# Mutating a nanobody against a Burkholderiales carrier domain

Our target is a carrier domain-containing protein from Burkholderiales.

Target sequence: MHAQSAAHFDAFLNLVAQITPVELAADTVSRDSNLASDLMLDSISLISLMALTEEHFGVSFAEHTERIAQLATVGDALDLIESLQAAKV

Starting nanobody, numbered sequentially along the chain: QVQLQESGGGLVQAGGSLRLSCAASGNTDNIDVAGWYRQAPGKEREFVASIDSDGRTKYADSVKGRFTISRDNAKNTVYLQMNSLKPEDTAVYYCAVGVRIGSGPWSHELYWGQGTQVTVSS

Predicted starting complex, target first:
Amino acid sequence: MHAQSAAHFDAFLNLVAQITPVELAADTVSRDSNLASDLMLDSISLISLMALTEEHFGVSFAEHTERIAQLATVGDALDLIESLQAAKV
Amino acid sequence: QVQLQESGGGLVQAGGSLRLSCAASGNTDNIDVAGWYRQAPGKEREFVASIDSDGRTKYADSVKGRFTISRDNAKNTVYLQMNSLKPEDTAVYYCAVGVRIGSGPWSHELYWGQGTQVTVSS
């Protein structure tokens, strides 16, 4: 779902912008961007991002600790979000 | 399982101050990060401030210099001191904590409080 994935990507970057100390240029971030090293987020920022993500997308990460432990990129996070949204139906 | 209870909200005039408290109970030993978030009517919830176990803090630009987050580990309580309040700060304020359950960057469980209303009148 390209349109849905693009909307999720933009929404996710907006959440990152709330907590990152640097301005994000949207054309420099992609699905392959690493959450910690490429977005320059420390552990406090990553936990805050997790909190905002659950609220914005209406999902819970609580029962998915193994998948969460494997997340590395923006794309991984978006795929998990979409998977969790589909499972709620 | 961690339970959070916010308190300290209320009605205050612009320029005034409030101190919010977030008391944690239950399995609090591995709380790694605590933070405050707020949601104004018709808006999405936004980040306000956070503090980690090392005492490092982070603030939203809109509250820097006016709000101070702190914690009292003996009481398992996180505070938000809000000074120089503006009508734009009117919102329900939520406390959230990340409890570490593994070694990776996303290896946390999140717990939320029920929220406390802050209303700043002009």

All the structures and outcomes here are computed, and none has been measured in an experiment.

## 1. Val33Gly, Lys58Tyr and Trp106Phe

We begin with Val33Gly, Lys58Tyr and Trp106Phe, which together are predicted to be very harmful. In the starting nanobody, Val33 in CDR1 rests on the target's Ile44 and Ile47, and Lys58 in CDR2 hydrogen-bonds to target Ser45. Trp106 in CDR3 sits among hydrophobic target residues, including Leu46, Met50, Phe61 and Leu71.

This candidate has no reliable modelled placement. Lost hydrophobic bulk is a plausible cause, but we cannot single out a mutation. The starting design remains the current lead.

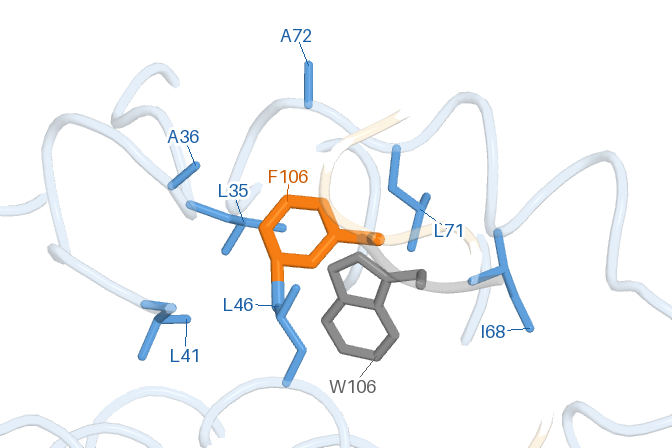
Trp106Phe near target Leu46, Ile68 and Leu71, with the old side chain gray, the new one orange and target residues blue. Each close-up shows one of several predicted models, with close polar atoms joined by dashes; the discussion ignores those that don't recur across predictions.

## 2. Lys58Arg, Ser107Asp and His108Ala

Combining Lys58Arg, Ser107Asp and His108Ala is expected to hurt badly. In the current lead's CDR3, Ser107 grazes target Ile68 and Ala69, while His108 leans on target Ile47. Aspartate would bring charge to a nonpolar surface, and alanine removes a ring. The predicted arrangement is again too uncertain to test either explanation.

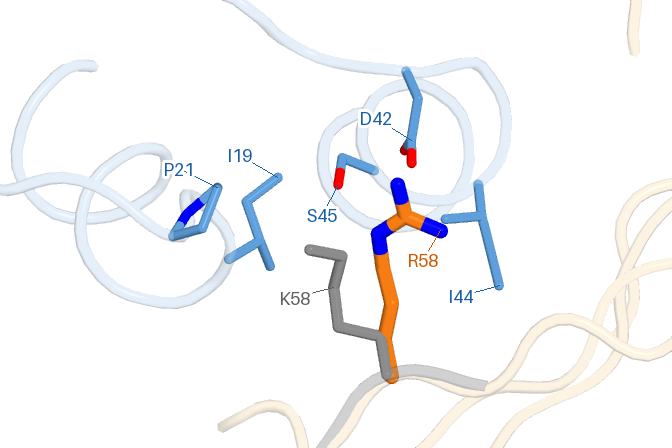
Lys58Arg overlaid on the earlier design's pose, near target Asp42, Ile44 and Ser45.

## 3. Ser107Ala

Ser107Ala alone is predicted to be helpful. Where serine only brushed the target, alanine settles against its Ala69. The binder's nearby Pro105 also gains contact with target Leu35, Leu46 and Leu71. Removing a hydroxyl from these nonpolar surroundings may let the loop sit closer. This candidate becomes the current lead.

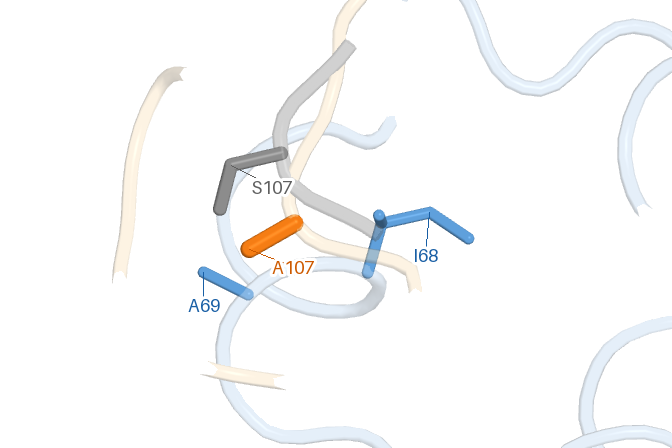
Ser107Ala beside target Ile68 and Ala69.

## 4. His108Tyr

For His108Tyr, the predicted effect is neutral. Either ring lies against target Ile47. Elsewhere, small changes seem to cancel: the binder's Val33 reaches target Ser43, for example, while its framework residues Tyr37 and Phe47 leave target Leu52. We keep histidine.

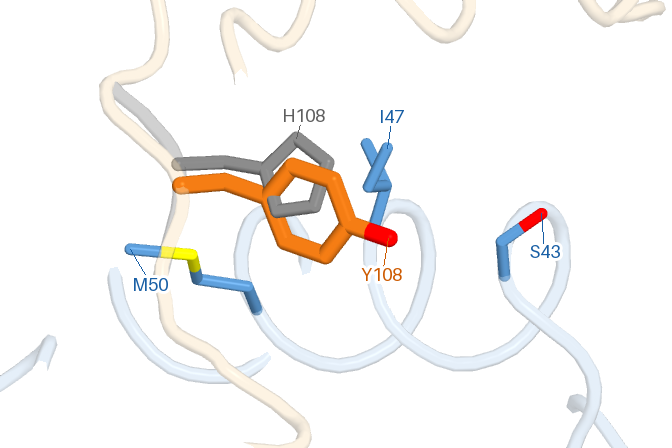
His108Tyr near target Ser43, Ile47 and Met50.

## 5. Ser50His, Ile101Lys and Pro105Val

The set of Ser50His, Ile101Lys and Pro105Val is predicted to weaken binding. In CDR2, His50 preserves serine's contact with target Ile44 and its hydrogen bond to target Ser48. CDR3 fares less well. Lys101 hardly reaches target Thr65, where isoleucine rested, and Val105 keeps target Leu46 but gives up Leu35, Leu71 and Ala72. A looser loop may explain the result, and the current lead stands.

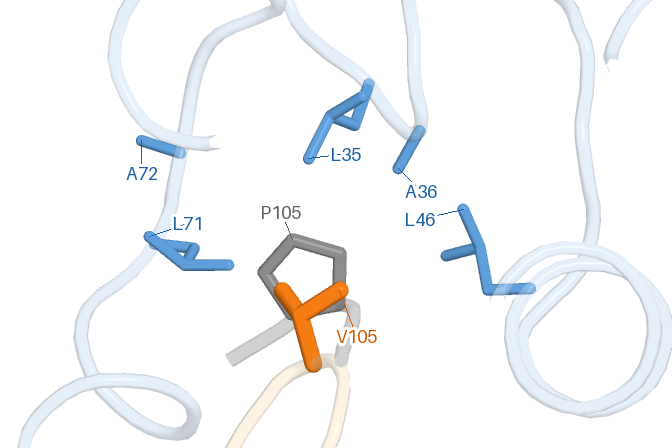
Pro105Val near target Leu35, Leu46, Leu71 and Ala72.

## 6. Lys58Glu and Pro105Tyr

Lys58Glu with Pro105Tyr is predicted to destabilize the complex. The current lead's Lys58 lies along target Ile44, whereas glutamate puts its negative charge near the target's Asp42. Tyr105 contacts target Ala36 and Leu46 and hydrogen-bonds to the backbone of target Leu41.

Next door, however, the binder's Trp106 loses target Phe12 and Thr53, along with its hydrogen bond to the Leu46 backbone. Either repulsion or the disturbed tryptophan could be responsible. We keep neither mutation.

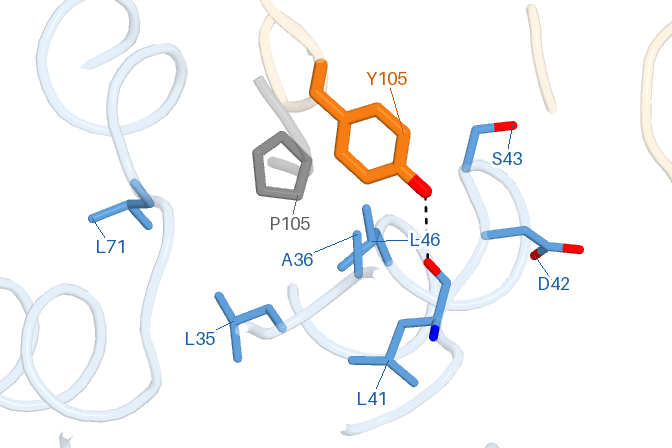
Pro105Tyr near target Ala36, Leu41 and Leu46.

## 7. Lys58Glu and His108Tyr

Pair Lys58Glu with His108Tyr, and the combination is predicted to be harmless, with no clear gain. Here Glu58 rests on target Ile44 as lysine did, and Tyr108 takes over histidine's contact with target Ile47. Since His108Tyr was also neutral alone, position 58 does not seem to need a positive charge. The current lead is unchanged.

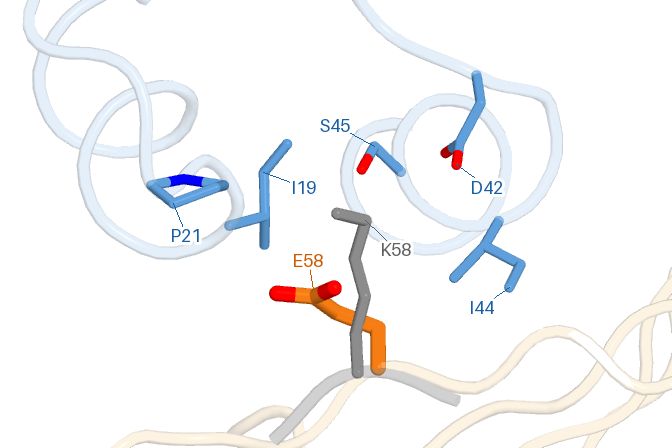
Lys58Glu near target Asp42, Ile44 and Ser45.

## 8. Val33Tyr and Lys58Glu

Val33Tyr together with Lys58Glu is predicted to strengthen binding greatly. Like valine, Tyr33 covers target Ile44 and Ile47, but it also reaches target Ser48 and hydrogen-bonds to it. Notice how well tyrosine matches this stretch of helix, offering a ring to the isoleucines and a hydroxyl to the serine.

Glu58 trades lysine's contact with target Ile44 for a place near the like-charged Asp42. That makes tyrosine the likelier source of the gain, although it is not tested alone. Both mutations enter the current lead.

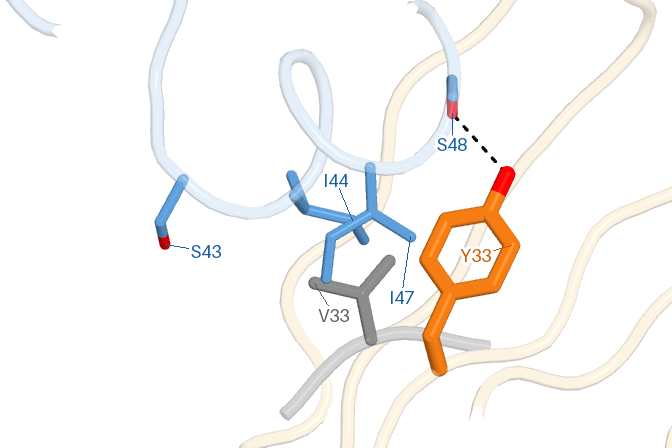
Val33Tyr beside target Ile44, Ile47 and Ser48.

## 9. Ser50Ala, Glu58Gln and Pro105Thr

With Ser50Ala, Glu58Gln and Pro105Thr, predicted binding is essentially unchanged. Ala50 still touches target Ile44, and Thr105 rests on target Leu46, which proline now only skims. Gln58 removes the charge near target Asp42 and hydrogen-bonds to the target's Ser45, Ser48 and Ile19 backbone. These contacts look attractive, and they do not explain the lack of benefit. We stay with the current lead.

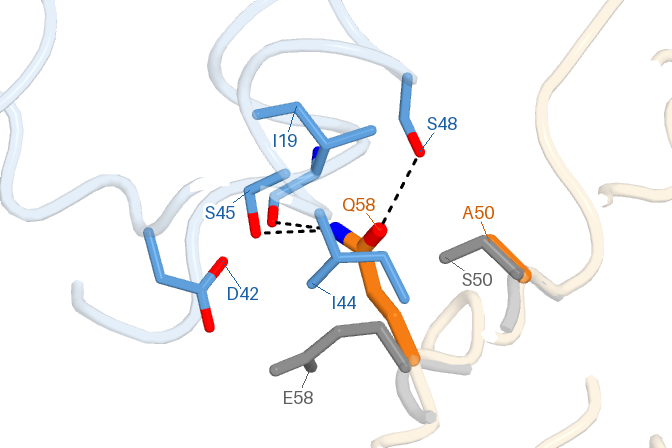
Glu58Gln and Ser50Ala near target Ile19, Asp42, Ile44, Ser45 and Ser48.

## 10. Tyr33Val, Glu58Arg and Ile101Asn

The predicted effect of Tyr33Val, Glu58Arg and Ile101Asn is strongly negative. Arg58 replaces a like-charge pairing with a salt bridge to target Asp42. But Val33 cannot make tyrosine's hydrogen bond to target Ser48, and Asn101 gives up isoleucine's contact with target Ala62. The binder's Trp106 also loses part of its grip, including its bond to the target backbone.

Whatever the salt bridge offers, it apparently cannot offset those losses, so we discard this candidate.

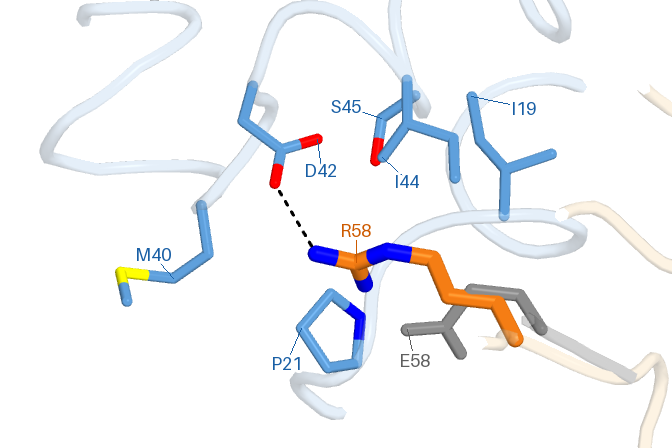
Glu58Arg near target Pro21, Asp42 and Ile44.

## 11. Pro105Tyr, Ala107Gly and His108Tyr

Three CDR3 mutations, Pro105Tyr, Ala107Gly and His108Tyr, are together predicted to stabilize the complex. Proline had only a light touch on the target. Tyr105 spreads across target Leu35, Ala36, Leu46 and Ala72 and hydrogen-bonds to its Asn34. Gly107 grazes target Ile68 just as alanine did, and Tyr108 stays on target Ile47.

Recall that Pro105Tyr was part of an unfavorable pair in candidate 6. Perhaps glycine's flexibility now lets the ring settle without disturbing the binder's Trp106, though other residues differ too. The credit belongs to the trio, and all three join the current lead.

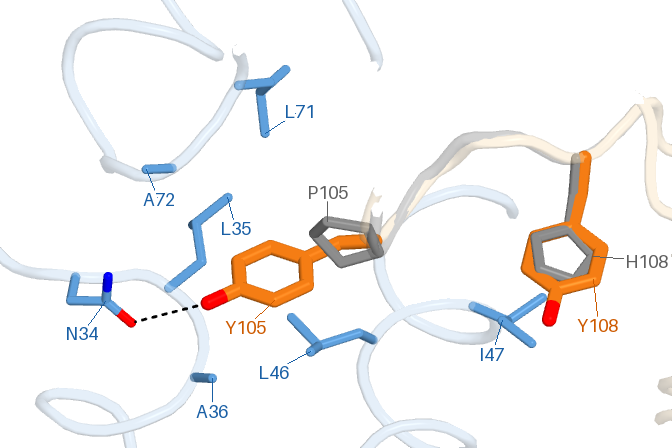
Pro105Tyr and His108Tyr near target Asn34, Leu35, Leu46 and Ile47.

## 12. Tyr105His and Trp106Thr

Tyr105His plus Trp106Thr is predicted to destabilize the complex severely. In the current lead, Tyr105 reaches the target's Asn34 loop, and Trp106 fills a pocket lined by target Phe12, Leu49, Met50, Thr53, Phe61, Ile68, Leu71 and Ala77. Threonine is probably far too small for that space, but this candidate yields no trustworthy structure to inspect. Both original residues stay.

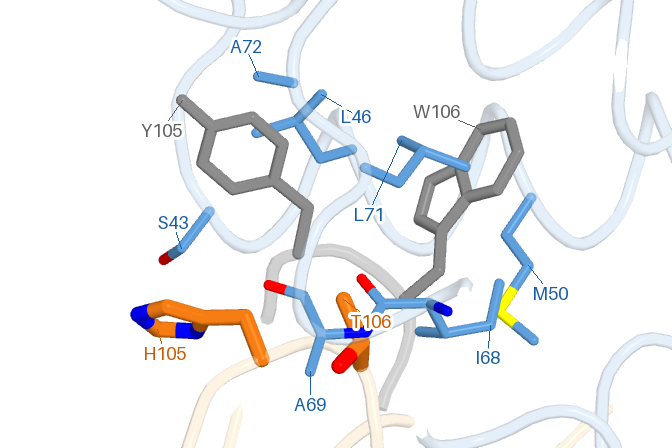
Trp106Thr and Tyr105His laid onto the earlier design's pose, near target Leu46, Met50, Ile68 and Leu71.

## 13. Tyr33Phe and Ser50Ile

Together, Tyr33Phe and Ser50Ile are expected to hurt a great deal. Phe33 keeps target Ile47 but loses Ile44 and the hydrogen bond to Ser48. Ile50 extends serine's contact with target Ile44 to include Ile47, while the binder's Tyr105 comes away from target Asn34, Leu35 and Ala36.

The missing hydroxyl, crowding by isoleucine or both could be at fault. Making this patch more hydrophobic is not enough, and the current lead holds.

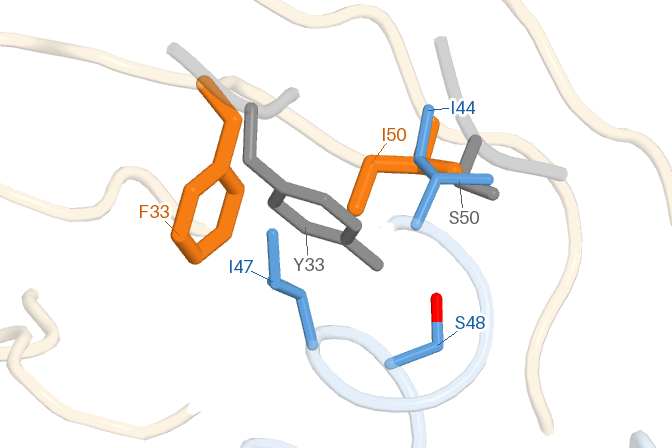
Tyr33Phe and Ser50Ile beside target Ile44, Ile47 and Ser48.

## 14. Tyr108Ala

On its own, Tyr108Ala is predicted to be very harmful. Alanine still touches target Ile47, so look further afield. The binder's Tyr105 loses its hydrogen bond to target Asn34, its Ile101 leaves target Ala62, and its Ser50 leaves target Ile44. We can infer that the ring helps hold the surrounding loop in place. Tyr108 stays.

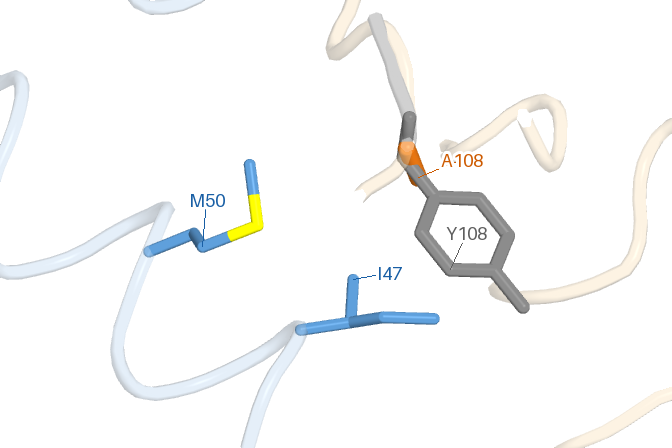
Tyr108Ala near target Ile47 and Met50.

## 15. Tyr33Pro and Trp106Arg

Tyr33Pro with Trp106Arg is predicted to weaken binding sharply. Proline cannot supply tyrosine's hydrogen bond to target Ser48, and arginine would put a charge into the hydrophobic pocket that tryptophan occupies. Both are reasonable suspects, but the modelled complex is too uncertain to show new contacts. Neither mutation goes forward.

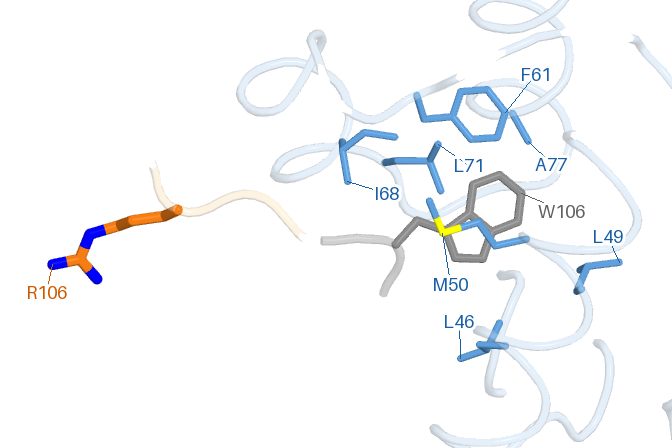
Trp106Arg superimposed on the earlier design's pose, among target Leu46, Leu49, Met50, Phe61 and Leu71.

## 16. Trp106Phe

Now Trp106Phe appears by itself, and its predicted effect is negative. Phenylalanine retains target Leu49, Met50, Phe61 and Leu71 but no longer reaches Phe12, Thr53, Ile68 or Ala77. The hydrogen bond to the target's Leu46 backbone also disappears, as phenylalanine has no ring NH. The pocket seems to reward tryptophan's size and its hydrogen-bond donor, so we retain it.

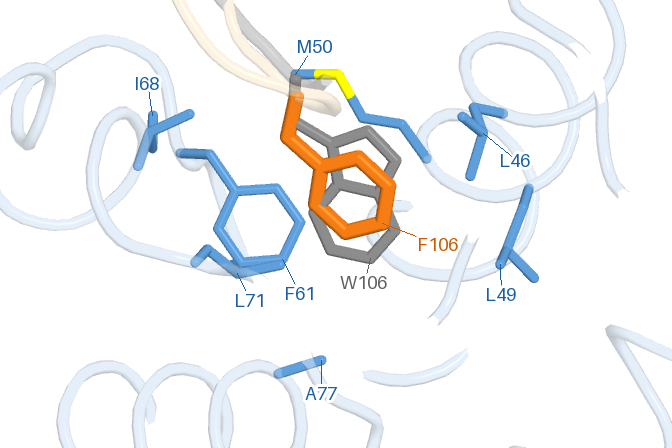
Trp106Phe among target Leu46, Leu49, Met50, Phe61 and Leu71.

## 17. Tyr108Met

Tyr108Met is expected to hurt, though less than alanine did. Methionine keeps the contact with target Ile47 and adds Met50. Yet the binder's Tyr105 again loses its bond to target Asn34, and its Trp106 slips off target Thr53. A flexible chain may brace the loop less well than a ring, which also fits histidine and tyrosine performing alike earlier. The current lead stands.

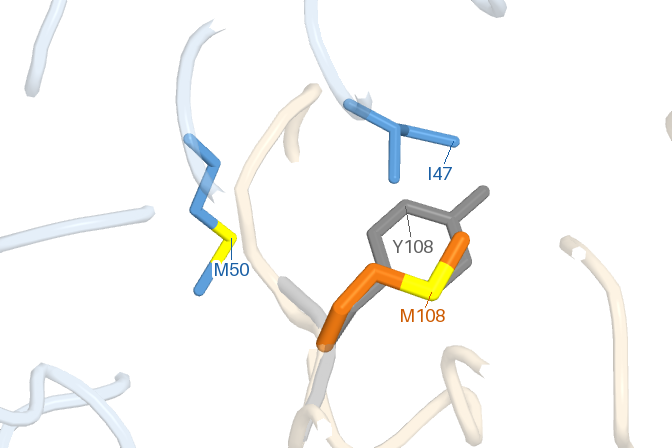
Tyr108Met beside target Ile47 and Met50.

## 18. Gly104His and Gly107Trp

For Gly104His and Gly107Trp, the predicted effect is large and negative. The glycines scarcely meet the target, whereas His104 contacts its Ala69 and Trp107 covers its Thr65, Glu66 and Ala69. Meanwhile the binder's Tyr105 loses target Asn34 and Leu35, and its Ile101 loses target Ala62. The added bulk probably pushes the loop out of position, and we keep both glycines.

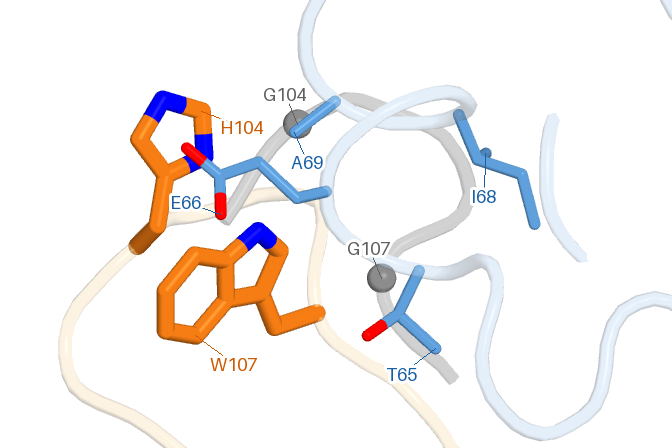
Gly107Trp and Gly104His near target Thr65, Glu66, Ile68 and Ala69.

## 19. Ser50Arg, Ser103Gln and Leu110Met

Ser50Arg, Ser103Gln and Leu110Met are jointly predicted to be very harmful. In the current lead, Ser50 sits against target Ile44, Ser103 skims target Ile68 and Ala69, and Leu110 rests on target Met50 and Ala51. Arginine may be too large and too charged for its spot, but without a dependable placement the cause stays open. We adopt none of them.

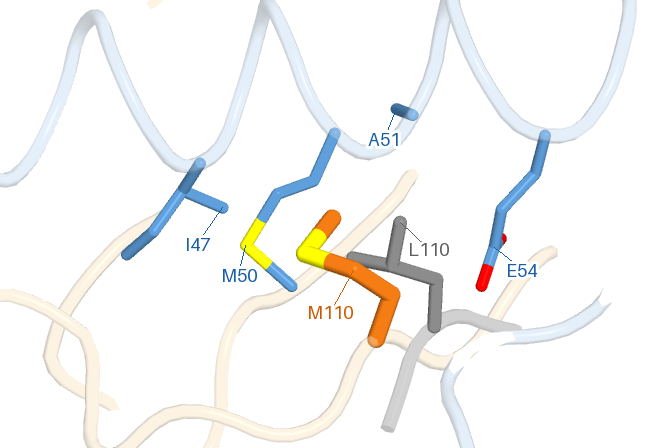
Leu110Met near target Ile47, Met50, Ala51 and Glu54.

## What the predictions favor

The best design overall is candidate 11, which is predicted to bind far better than the start and has a confidently modelled interface. Its net mutations are Val33Tyr, Lys58Glu, Pro105Tyr, Ser107Gly and His108Tyr.

Final sequence: QVQLQESGGGLVQAGGSLRLSCAASGNTDNIDYAGWYRQAPGKEREFVASIDSDGRTEYADSVKGRFTISRDNAKNTVYLQMNSLKPEDTAVYYCAVGVRIGSGYWGYELYWGQGTQVTVSS

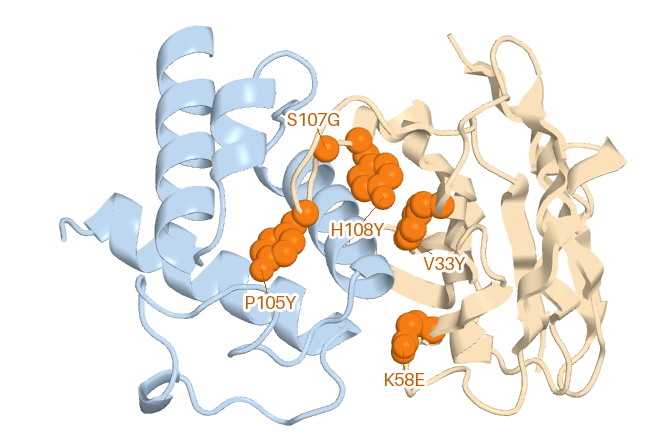
The whole final complex, with the target pale blue, the binder pale orange and side chains that differ from the start as orange spheres.

So what does this target want? The predictions favor tryptophan at binder position 106, filling the hydrophobic pocket and hydrogen-bonding to the target's Leu46 backbone. They favor tyrosine at 33, covering target Ile44 and Ile47 while bonding to Ser48, and a ring at 108 against target Ile47. Tyrosine at 105 reaches the target's Asn34 loop, though its benefit appears only alongside Gly107 and Tyr108.

Around these, the favored design keeps small residues at binder positions 50, 104 and 107, and hydrophobic ones at 101 and 110. Its framework residues Tyr37, Phe47 and Trp112 lie along the target helix that carries Ala51 and Leu52. Position 58 appears to tolerate lysine, glutamate or glutamine.

The predictions argue against shrinking or charging the side chain at 106, removing the ring at 108, and crowding the small positions. They also caution against trading the hydroxyl at 33 for extra hydrophobic contact or a salt bridge elsewhere.